# Side-chain swaps in a minibinder against 3-hydroxyacyl-ACP dehydratase

This site on a Bacteroidota 3-hydroxyacyl-ACP dehydratase mixes hydrophobic side chains with glutamates, arginines and a histidine, spread across helices, strands and loops. Covering nonpolar surface is generally favorable, while stripping water from a charged group is costly, and here a binder meets both at once.

Target sequence: MKPEEYSILDLIPQRPPFVMIDRLTSCSEKSASGCLFIRESNVLCHSGCLQESGLMECIAQTAAAYTGYHQLSARKEVARGYIGAVKNLVIHSLPPVNTEICSEITVDNELLGYTIITGKIFLNTSMIAECEMRILLEAQKSA

Starting binder, 69 residues: DEELRRLADGFIRVAFTSVARAESQGRKTDFTPEKNRRLAERFAKRAKGKSPKELGELALQFVRENFIR

This is the structural model for those sequences.
């Protein structure tokens, strides 16, 4: 089943109104991409733009969808994850409402209880944000 | 109540993200998962029935006032 054929709610544990990804658009062994249309009603919008916390949630939820896709393919339950750390965060601009952003994640490392990813957000073809994130599985304490 | 649970869970996740960002910028934080869970319950009660804009503003206000130094 193609990544984009899943309802995003089947791939991630987050629920409205805090969902920050509409679809998983591609998914490989070590990478994934998603998209979000930024509605005026999005809870993390302010002053007509999706805020930094929304960009970071979009990256985190793309990583969650990556995990959920592979877990469903392995016939496992979708596990919860939390952001444990953000490093090397660069935000070039905040995207306006009524535009679509694309997220890309690459899995850099998998450690006991942690996954380290690089995340990027694009508006059209311009990268507007990037960071490294360390994702904790639900059974792990925050580092 | 399902709305309260959704709001509390959403706050918990936003708070993890917001605190991680503040720490990446060198700010001191007063955050634990247990403190977050208790605050999320208070957030949810306060947030019930509010508009999306009000929810977002309230969540960031709660994080700033309780977790960011």
């Amino acid at each position: 089943m193609k990544p984009e054929e899943y309802s995003i709610l089947d791939l991630i544990p987050q629920r409205p109104p805090f969902v920050m990804i509409d679809r998983l658009t591609s998914c490989s062994e070590k990478s994934a991409s998603g998209c979000l249309f930024i509605r005026e009603s999005n809870v993390l919008c302010h002053s007509g733009c999706l805020q930094e916390s929304g960009l970071m949630e979009c990256i985190a939820q793309t990583a969650a969808a990556y995990t959920g896709y592979h877990q469903l393919s392995a016939r496992k339950e979708v596990a919860r994850g939390y952001i444990g750390a953000v490093k090397n965060l660069v935000i070039h601009s905040l995207p306006p409402v009524n535009t679509e952003i694309c997220s890309e994640i690459t899995v850099d490392n998998e450690l006991l209880g942690y996954t380290i990813i690089t995340g990027k957000i694009f508006l059209n073809t311009s990268m507007i944000a990037e960071c490294e994130m360390r994702i904790l599985l639900e059974a792990q304490k925050s580092a | 109540d399902e709305e309260l649970r959704r709001l509390a869970d959403g706050f918990i996740r936003v708070a993890f993200t917001s605190v991680a960002r503040a720490e990446s910028q060198g700010r001191k934080t007063d955050f634990t998962p247990e403190k977050n869970r208790r605050l999320a319950e208070r957030f949810a009660k306060r947030a019930k029935g509010k508009s999306p804009k009000e929810l977002g503003e309230l969540a960031l206000q709660f994080v700033r006032e309780n977790f960011i130094r």

Every structure and every judgment of binding here comes from prediction, and nothing has been measured. Each design is made from the baseline, the best sequence so far, and is compared with it.

## Arg21 to Lys

Swapping binder Arg21 for Lys ranks worse. In the baseline, this helix 1 arginine lies against target Met56 and Leu89 and forms a salt bridge with target Glu52. Lysine keeps the charge, so charge alone seems insufficient, but the variant's placement is too uncertain to say more.

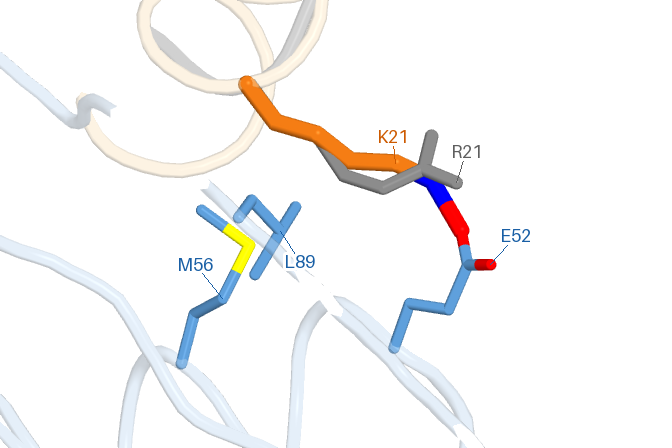
Arg21 to Lys, with the old side chain in gray, the new one in orange, and target Glu52, Met56 and Leu89 in blue. Each close-up shows one of several predicted models, with close polar atoms joined by dashes; the description keeps to bonds found in a majority of the models.

## Leu55 to Phe

With Phe in place of binder Leu55, predicted affinity falls sharply. The leucine, on helix 3, rests against target loop residue Pro17, whereas the variant has no reliable docking position. An aromatic ring may be too bulky here.

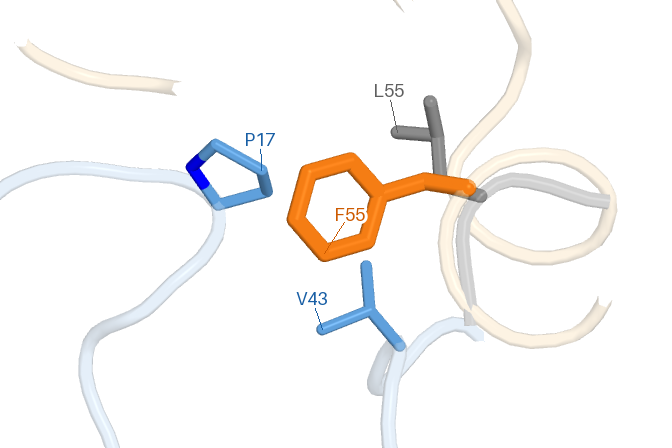
Leu55 to Phe, with target Pro17 and Val43.

## Phe11 to Tyr

The Phe11 to Tyr design is expected to be a weaker binder. Phe11, on binder helix 1, only grazes target Phe18, and the variant's contacts are uncertain. The added hydroxyl might disturb the binder's own packing.

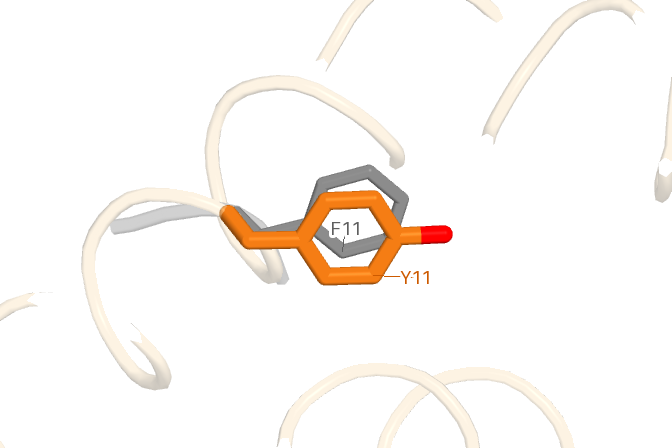
Phe11 to Tyr, with no target residue near enough to draw.

## Phe43 to Asp

Predicted binding is weaker when binder Phe43 becomes Asp. The helix 2 ring meets target Phe18 in the baseline, and the variant cannot be placed with confidence. A small carboxylate is probably a poor partner for that aromatic surface.

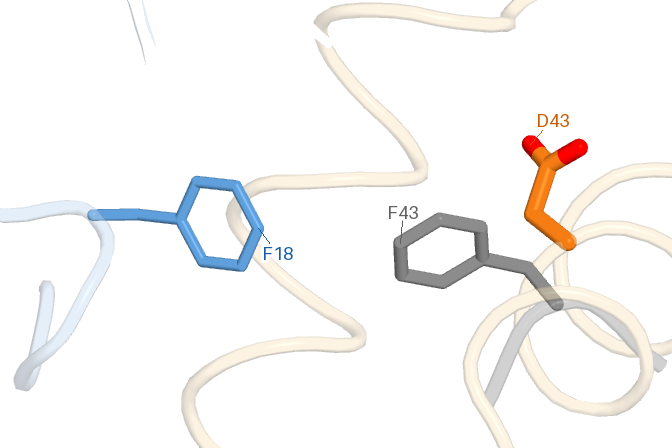
Phe43 to Asp beside target Phe18, with the variant laid onto the baseline's pose.

## Val14 to Trp

Replacing binder Val14 with Trp ranks worse. Valine contacts target Phe18 from helix 1, while the tryptophan design finds no dependable arrangement. Both residues are hydrophobic, which suggests that the indole's size is the difficulty.

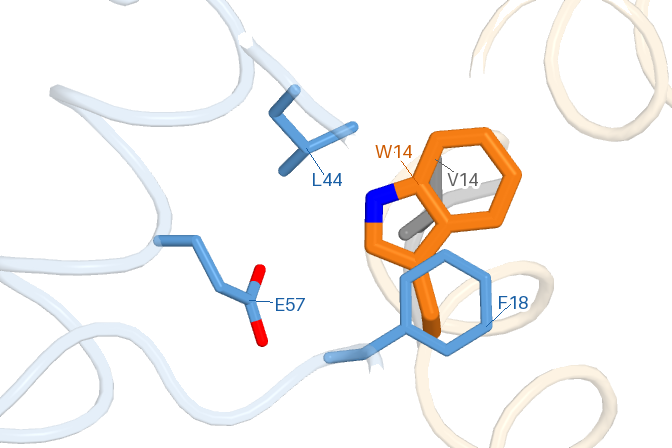
Val14 to Trp, with target Phe18, Leu44 and Glu57.

## Gly10 to Gln

Changing binder Gly10 to Gln makes predicted binding much weaker. The glycine just brushes target Phe18, and the variant's binding mode is unresolved. Having no side chain here may let helix 1 approach the target loop closely. The starting sequence remains the baseline.

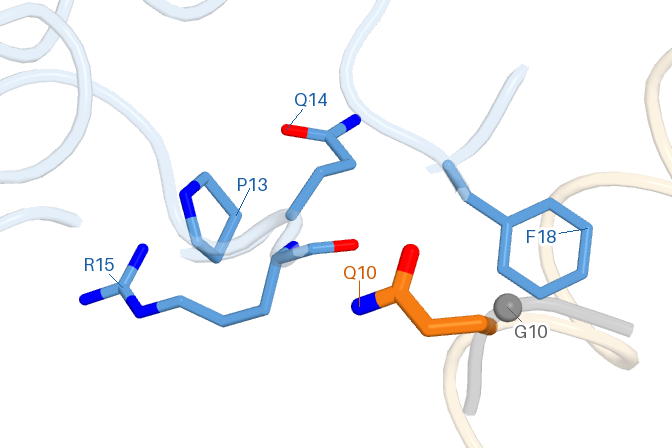
Gly10 to Gln, with target Pro13, Gln14, Arg15 and Phe18.

## Leu60 to Arg

With binder Leu60 swapped for Arg, predicted affinity rises sharply. The helix 3 leucine hardly reaches target Ser53, whereas arginine lies against target His46 and hydrogen bonds to it. Its length and polar tip plausibly give the binder a new hold on this loop.

Helix 1 contacts shift too. Binder Phe16 trades target Tyr82 for Ile83 and Gly84, and binder Arg21 gains target Ile91. Binder Thr17 loses its contact with target Ile83 and its hydrogen bond to target Glu57. Arg60 is carried forward.

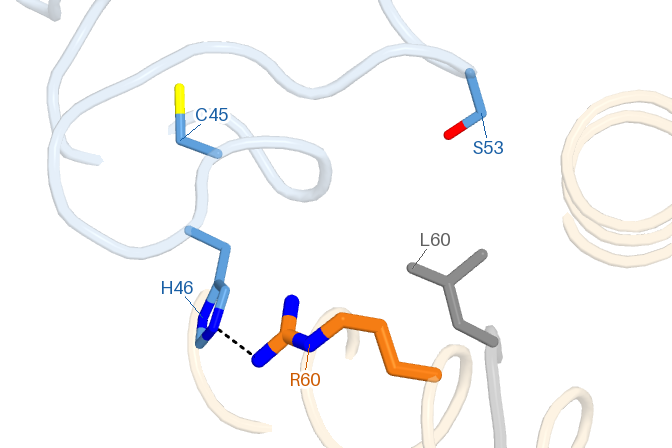
Leu60 to Arg, with target Cys45, His46 and Ser53.

## Phe11 to Trp

Trp in place of binder Phe11 ranks far worse than the new baseline. Either ring only skims target Phe18, but elsewhere binder Ala20, Arg21 and Phe43 lose contact with target Val86, Ile91 and Phe18, respectively. A salt bridge gained between binder Arg21 and target Glu52 evidently does not compensate. The larger ring may alter how the binder's helices sit together.

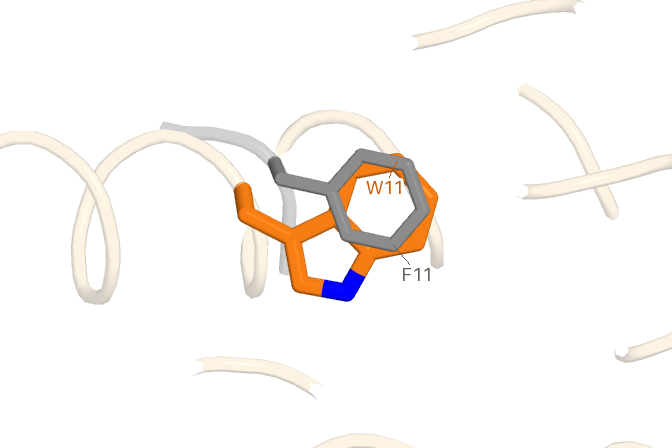
Phe11 to Trp, with no target residue within drawing range.

## Ala20 to Leu

The Ala20 to Leu design is expected to be a much weaker binder. This position on binder helix 1 touches target strand residue Val86 both before and after, so the contacts do not explain the drop. Limited room against the strand is one possibility.

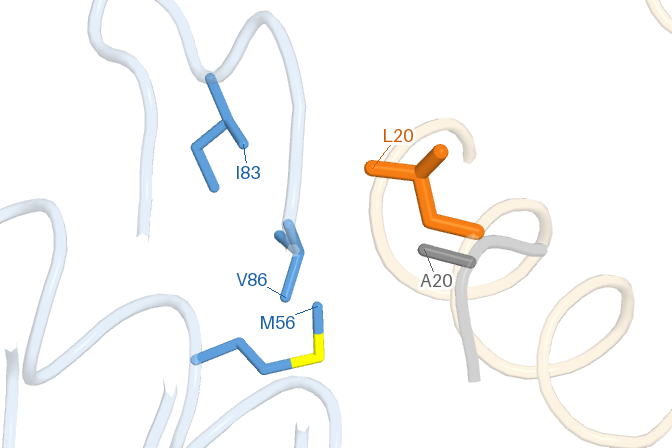
Ala20 to Leu, with target Met56, Ile83 and Val86.

## Leu55 to Tyr

Predicted affinity falls steeply when binder Leu55 becomes Tyr. In this baseline the leucine meets target Pro17 and Val43, and the variant yields no trustworthy complex. Together with the Phe result, this suggests that the patch accommodates aliphatic side chains more readily than rings.

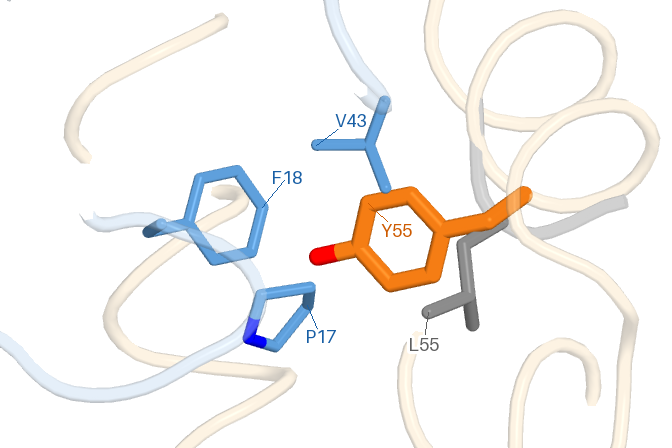
Leu55 to Tyr, with target Pro17, Phe18 and Val43.

## Asp9 to Tyr and Gly10 to Leu

Swapping binder Asp9 to Tyr and Gly10 to Leu together ranks far worse. Tyrosine removes the charge behind a salt bridge to target Arg80, and leucine adds bulk where glycine skirts target Phe18. The new contacts are uncertain. Either swap could be responsible, although the earlier Gln result casts suspicion on position 10.

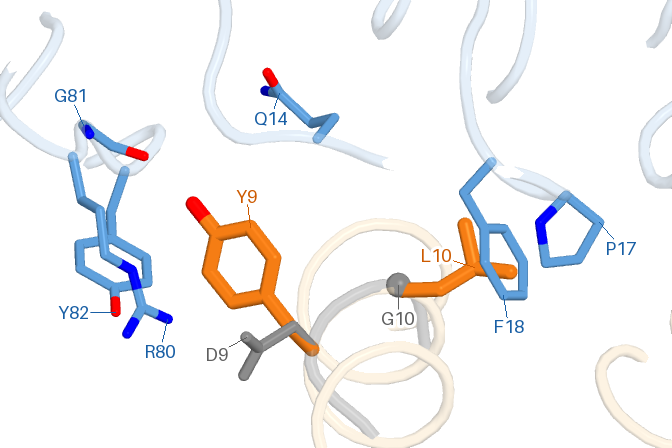
Asp9 to Tyr and Gly10 to Leu laid onto the baseline's pose, with target residues including Gln14, Phe18, Arg80 and Tyr82.

## Thr17 to Glu

Predicted binding is stronger with Glu in place of binder Thr17. This helix 1 position keeps its contacts with target Ser53 and Met56 and now reaches target Ile83. The benefit probably comes from length more than charge, since target Glu57 is nearby and also negative. Glu17 joins Arg60 in the baseline.

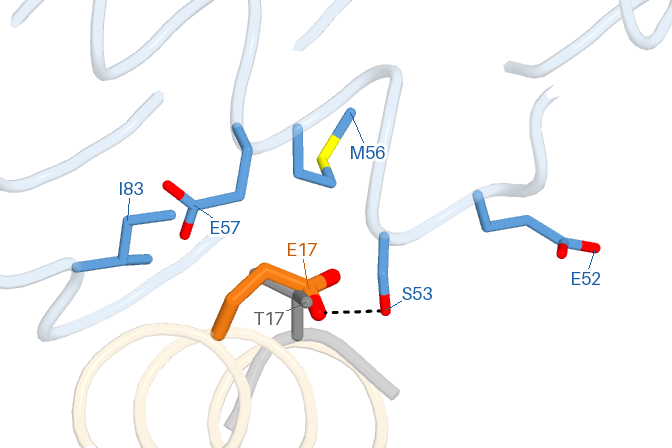
Thr17 to Glu, with target Glu52, Ser53, Met56, Glu57 and Ile83.

## Binder Glu57 to Arg

Changing the binder's own Glu57 to Arg ranks far worse. Neither side chain makes a lasting target contact from this helix 3 position, so the interface offers no explanation. The charge reversal might upset interactions within the binder.

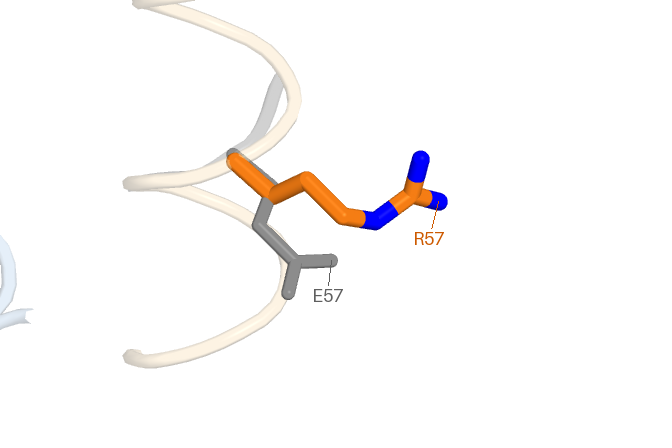
Binder Glu57 to Arg, with no target residue close enough to show.

## Phe11 to Leu

When binder Phe11 becomes Leu, predicted affinity falls a long way. Phenylalanine's contact with target Phe18 is marginal, and the variant has no well-defined bound position. Smaller, larger and more polar replacements all rank lower, hinting that this ring supports the binder's shape.

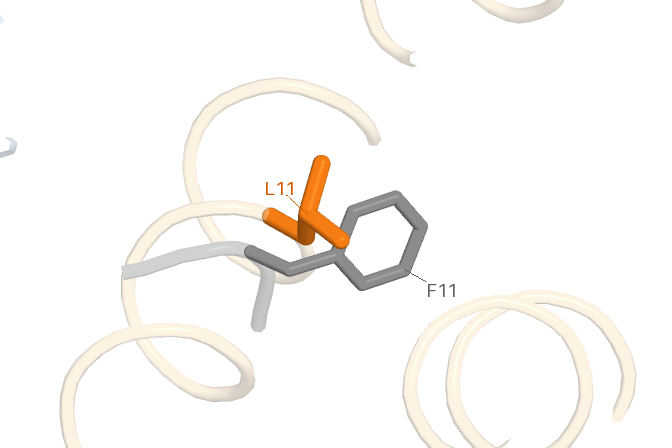
Phe11 to Leu, with no target residue near enough to appear.

## Arg13 to Leu

The Arg13 to Leu design is expected to be a far weaker binder. From binder helix 1, the arginine lies along target Gln14 and Tyr82 and hydrogen bonds to the backbone of target Gly81, despite the nearby positive charge of target Arg80. The variant does not dock convincingly. Leucine would relieve that repulsion, but the lost reach and hydrogen bonding likely matter more.

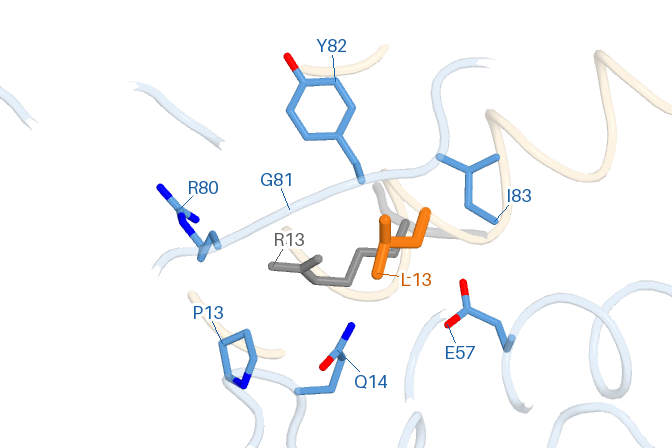
Arg13 to Leu, with target residues including Gln14, Glu57, Arg80, Gly81 and Tyr82.

## Arg21 to Ala

Replacing binder Arg21 with Ala ranks better. In this baseline the arginine leans on target Leu89 without its original salt bridge. Alanine instead meets target Glu52, while binder Gln25 gains a hydrogen bond to that glutamate and binder Ser24 takes up Leu89. Binder Arg13 gains a salt bridge with target Glu57 and no longer sits close to target Arg80.

Binder Leu7 and Pro52 lose their contacts with target Pro17 and Ser41, respectively. A short side chain may let helix 1 settle in a way that a long one, whether Arg or Lys, does not. Ala21 is kept.

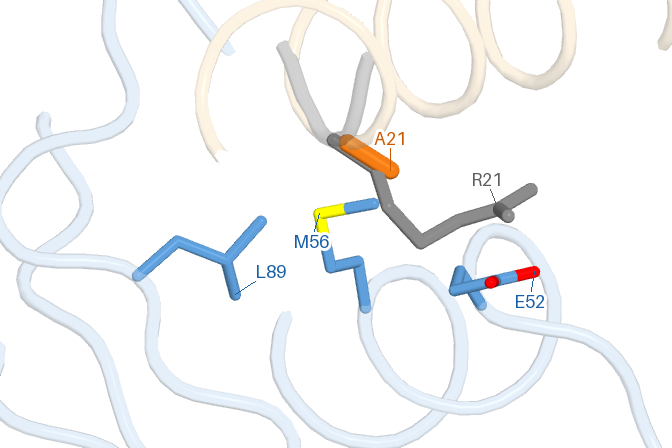
Arg21 to Ala, with the old binder laid onto the new pose beside target Glu52, Met56 and Leu89.

## Glu17 to Leu and Leu55 to Ile

With binder Glu17 swapped to Leu and Leu55 to Ile, predicted affinity rises. Leu17 touches the same target residues as the glutamate (Ser53, Met56, Glu57 and Ile83) without putting a negative charge beside target Glu57. Position 55 shifts from target Pro17 to Val43.

Binder Arg13 and Ala20 gain contacts with target Ile83 and Val86, respectively, and binder Arg60 adds a hydrogen bond to the backbone of target Cys45. Relief of charge repulsion is a plausible cause, but neither swap is tested alone. Both are kept.

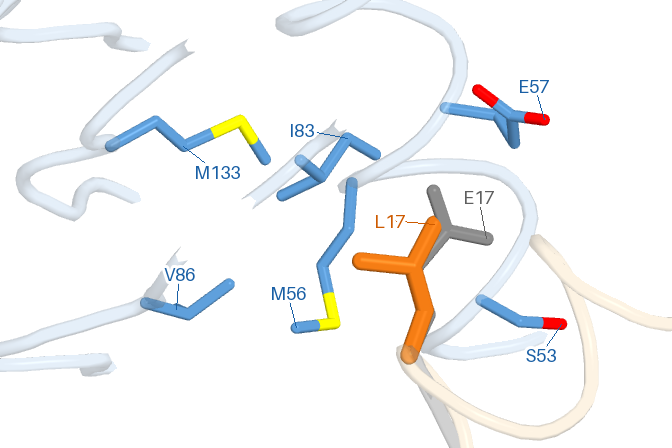
Glu17 to Leu, with target Ser53, Met56, Glu57, Ile83, Val86 and Met133.

## The design with Leu17, Ala21, Ile55 and Arg60

This design is the best of the series. It ranks far better than the start, and its interface is predicted with confidence.

Final sequence: DEELRRLADGFIRVAFLSVAAAESQGRKTDFTPEKNRRLAERFAKRAKGKSPKEIGELARQFVRENFIR

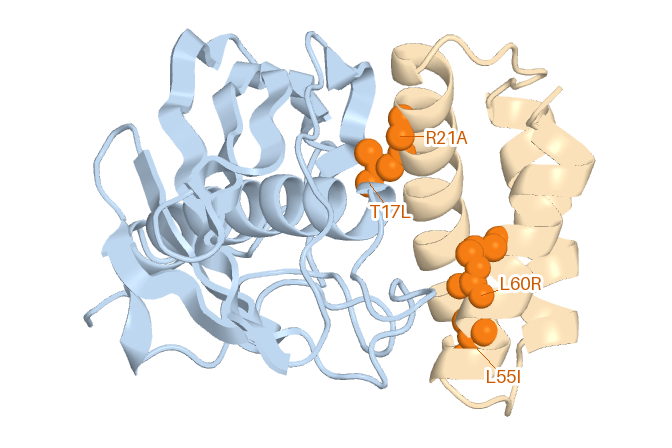
The whole final complex, with the target in pale blue, the binder in pale orange, and side chains that differ from the start as orange spheres.

## What the predictions favor

Binder helix 1 carries most of the modelled interface. The predictions favor Arg13, which pairs with target Glu57, and a residue at 17 long enough to span target Met56 and Ile83, with Leu in the best design. They also favor small or compact residues along this face: Gly10, Val14, Ala20 and Ala21. Binder Asp9 and Gln25 supply polar partners for target Arg80 and Glu52, though neither is tested alone.

On binder helix 3, the largest predicted gain comes from Arg60, which hydrogen bonds to the target loop at Cys45 and His46. Position 55 suits Ile or Leu near target Val43. Away from the final design's main contacts, the predictions favor keeping binder Phe11, Phe43 and Glu57.

In the binder, they argue against added bulk at 10, 14 and 20, long cationic side chains at 21, aromatic rings at 55, and replacing Arg13 with a shorter hydrophobic residue. They also caution against treating a position as free to change just because it makes little contact with the target.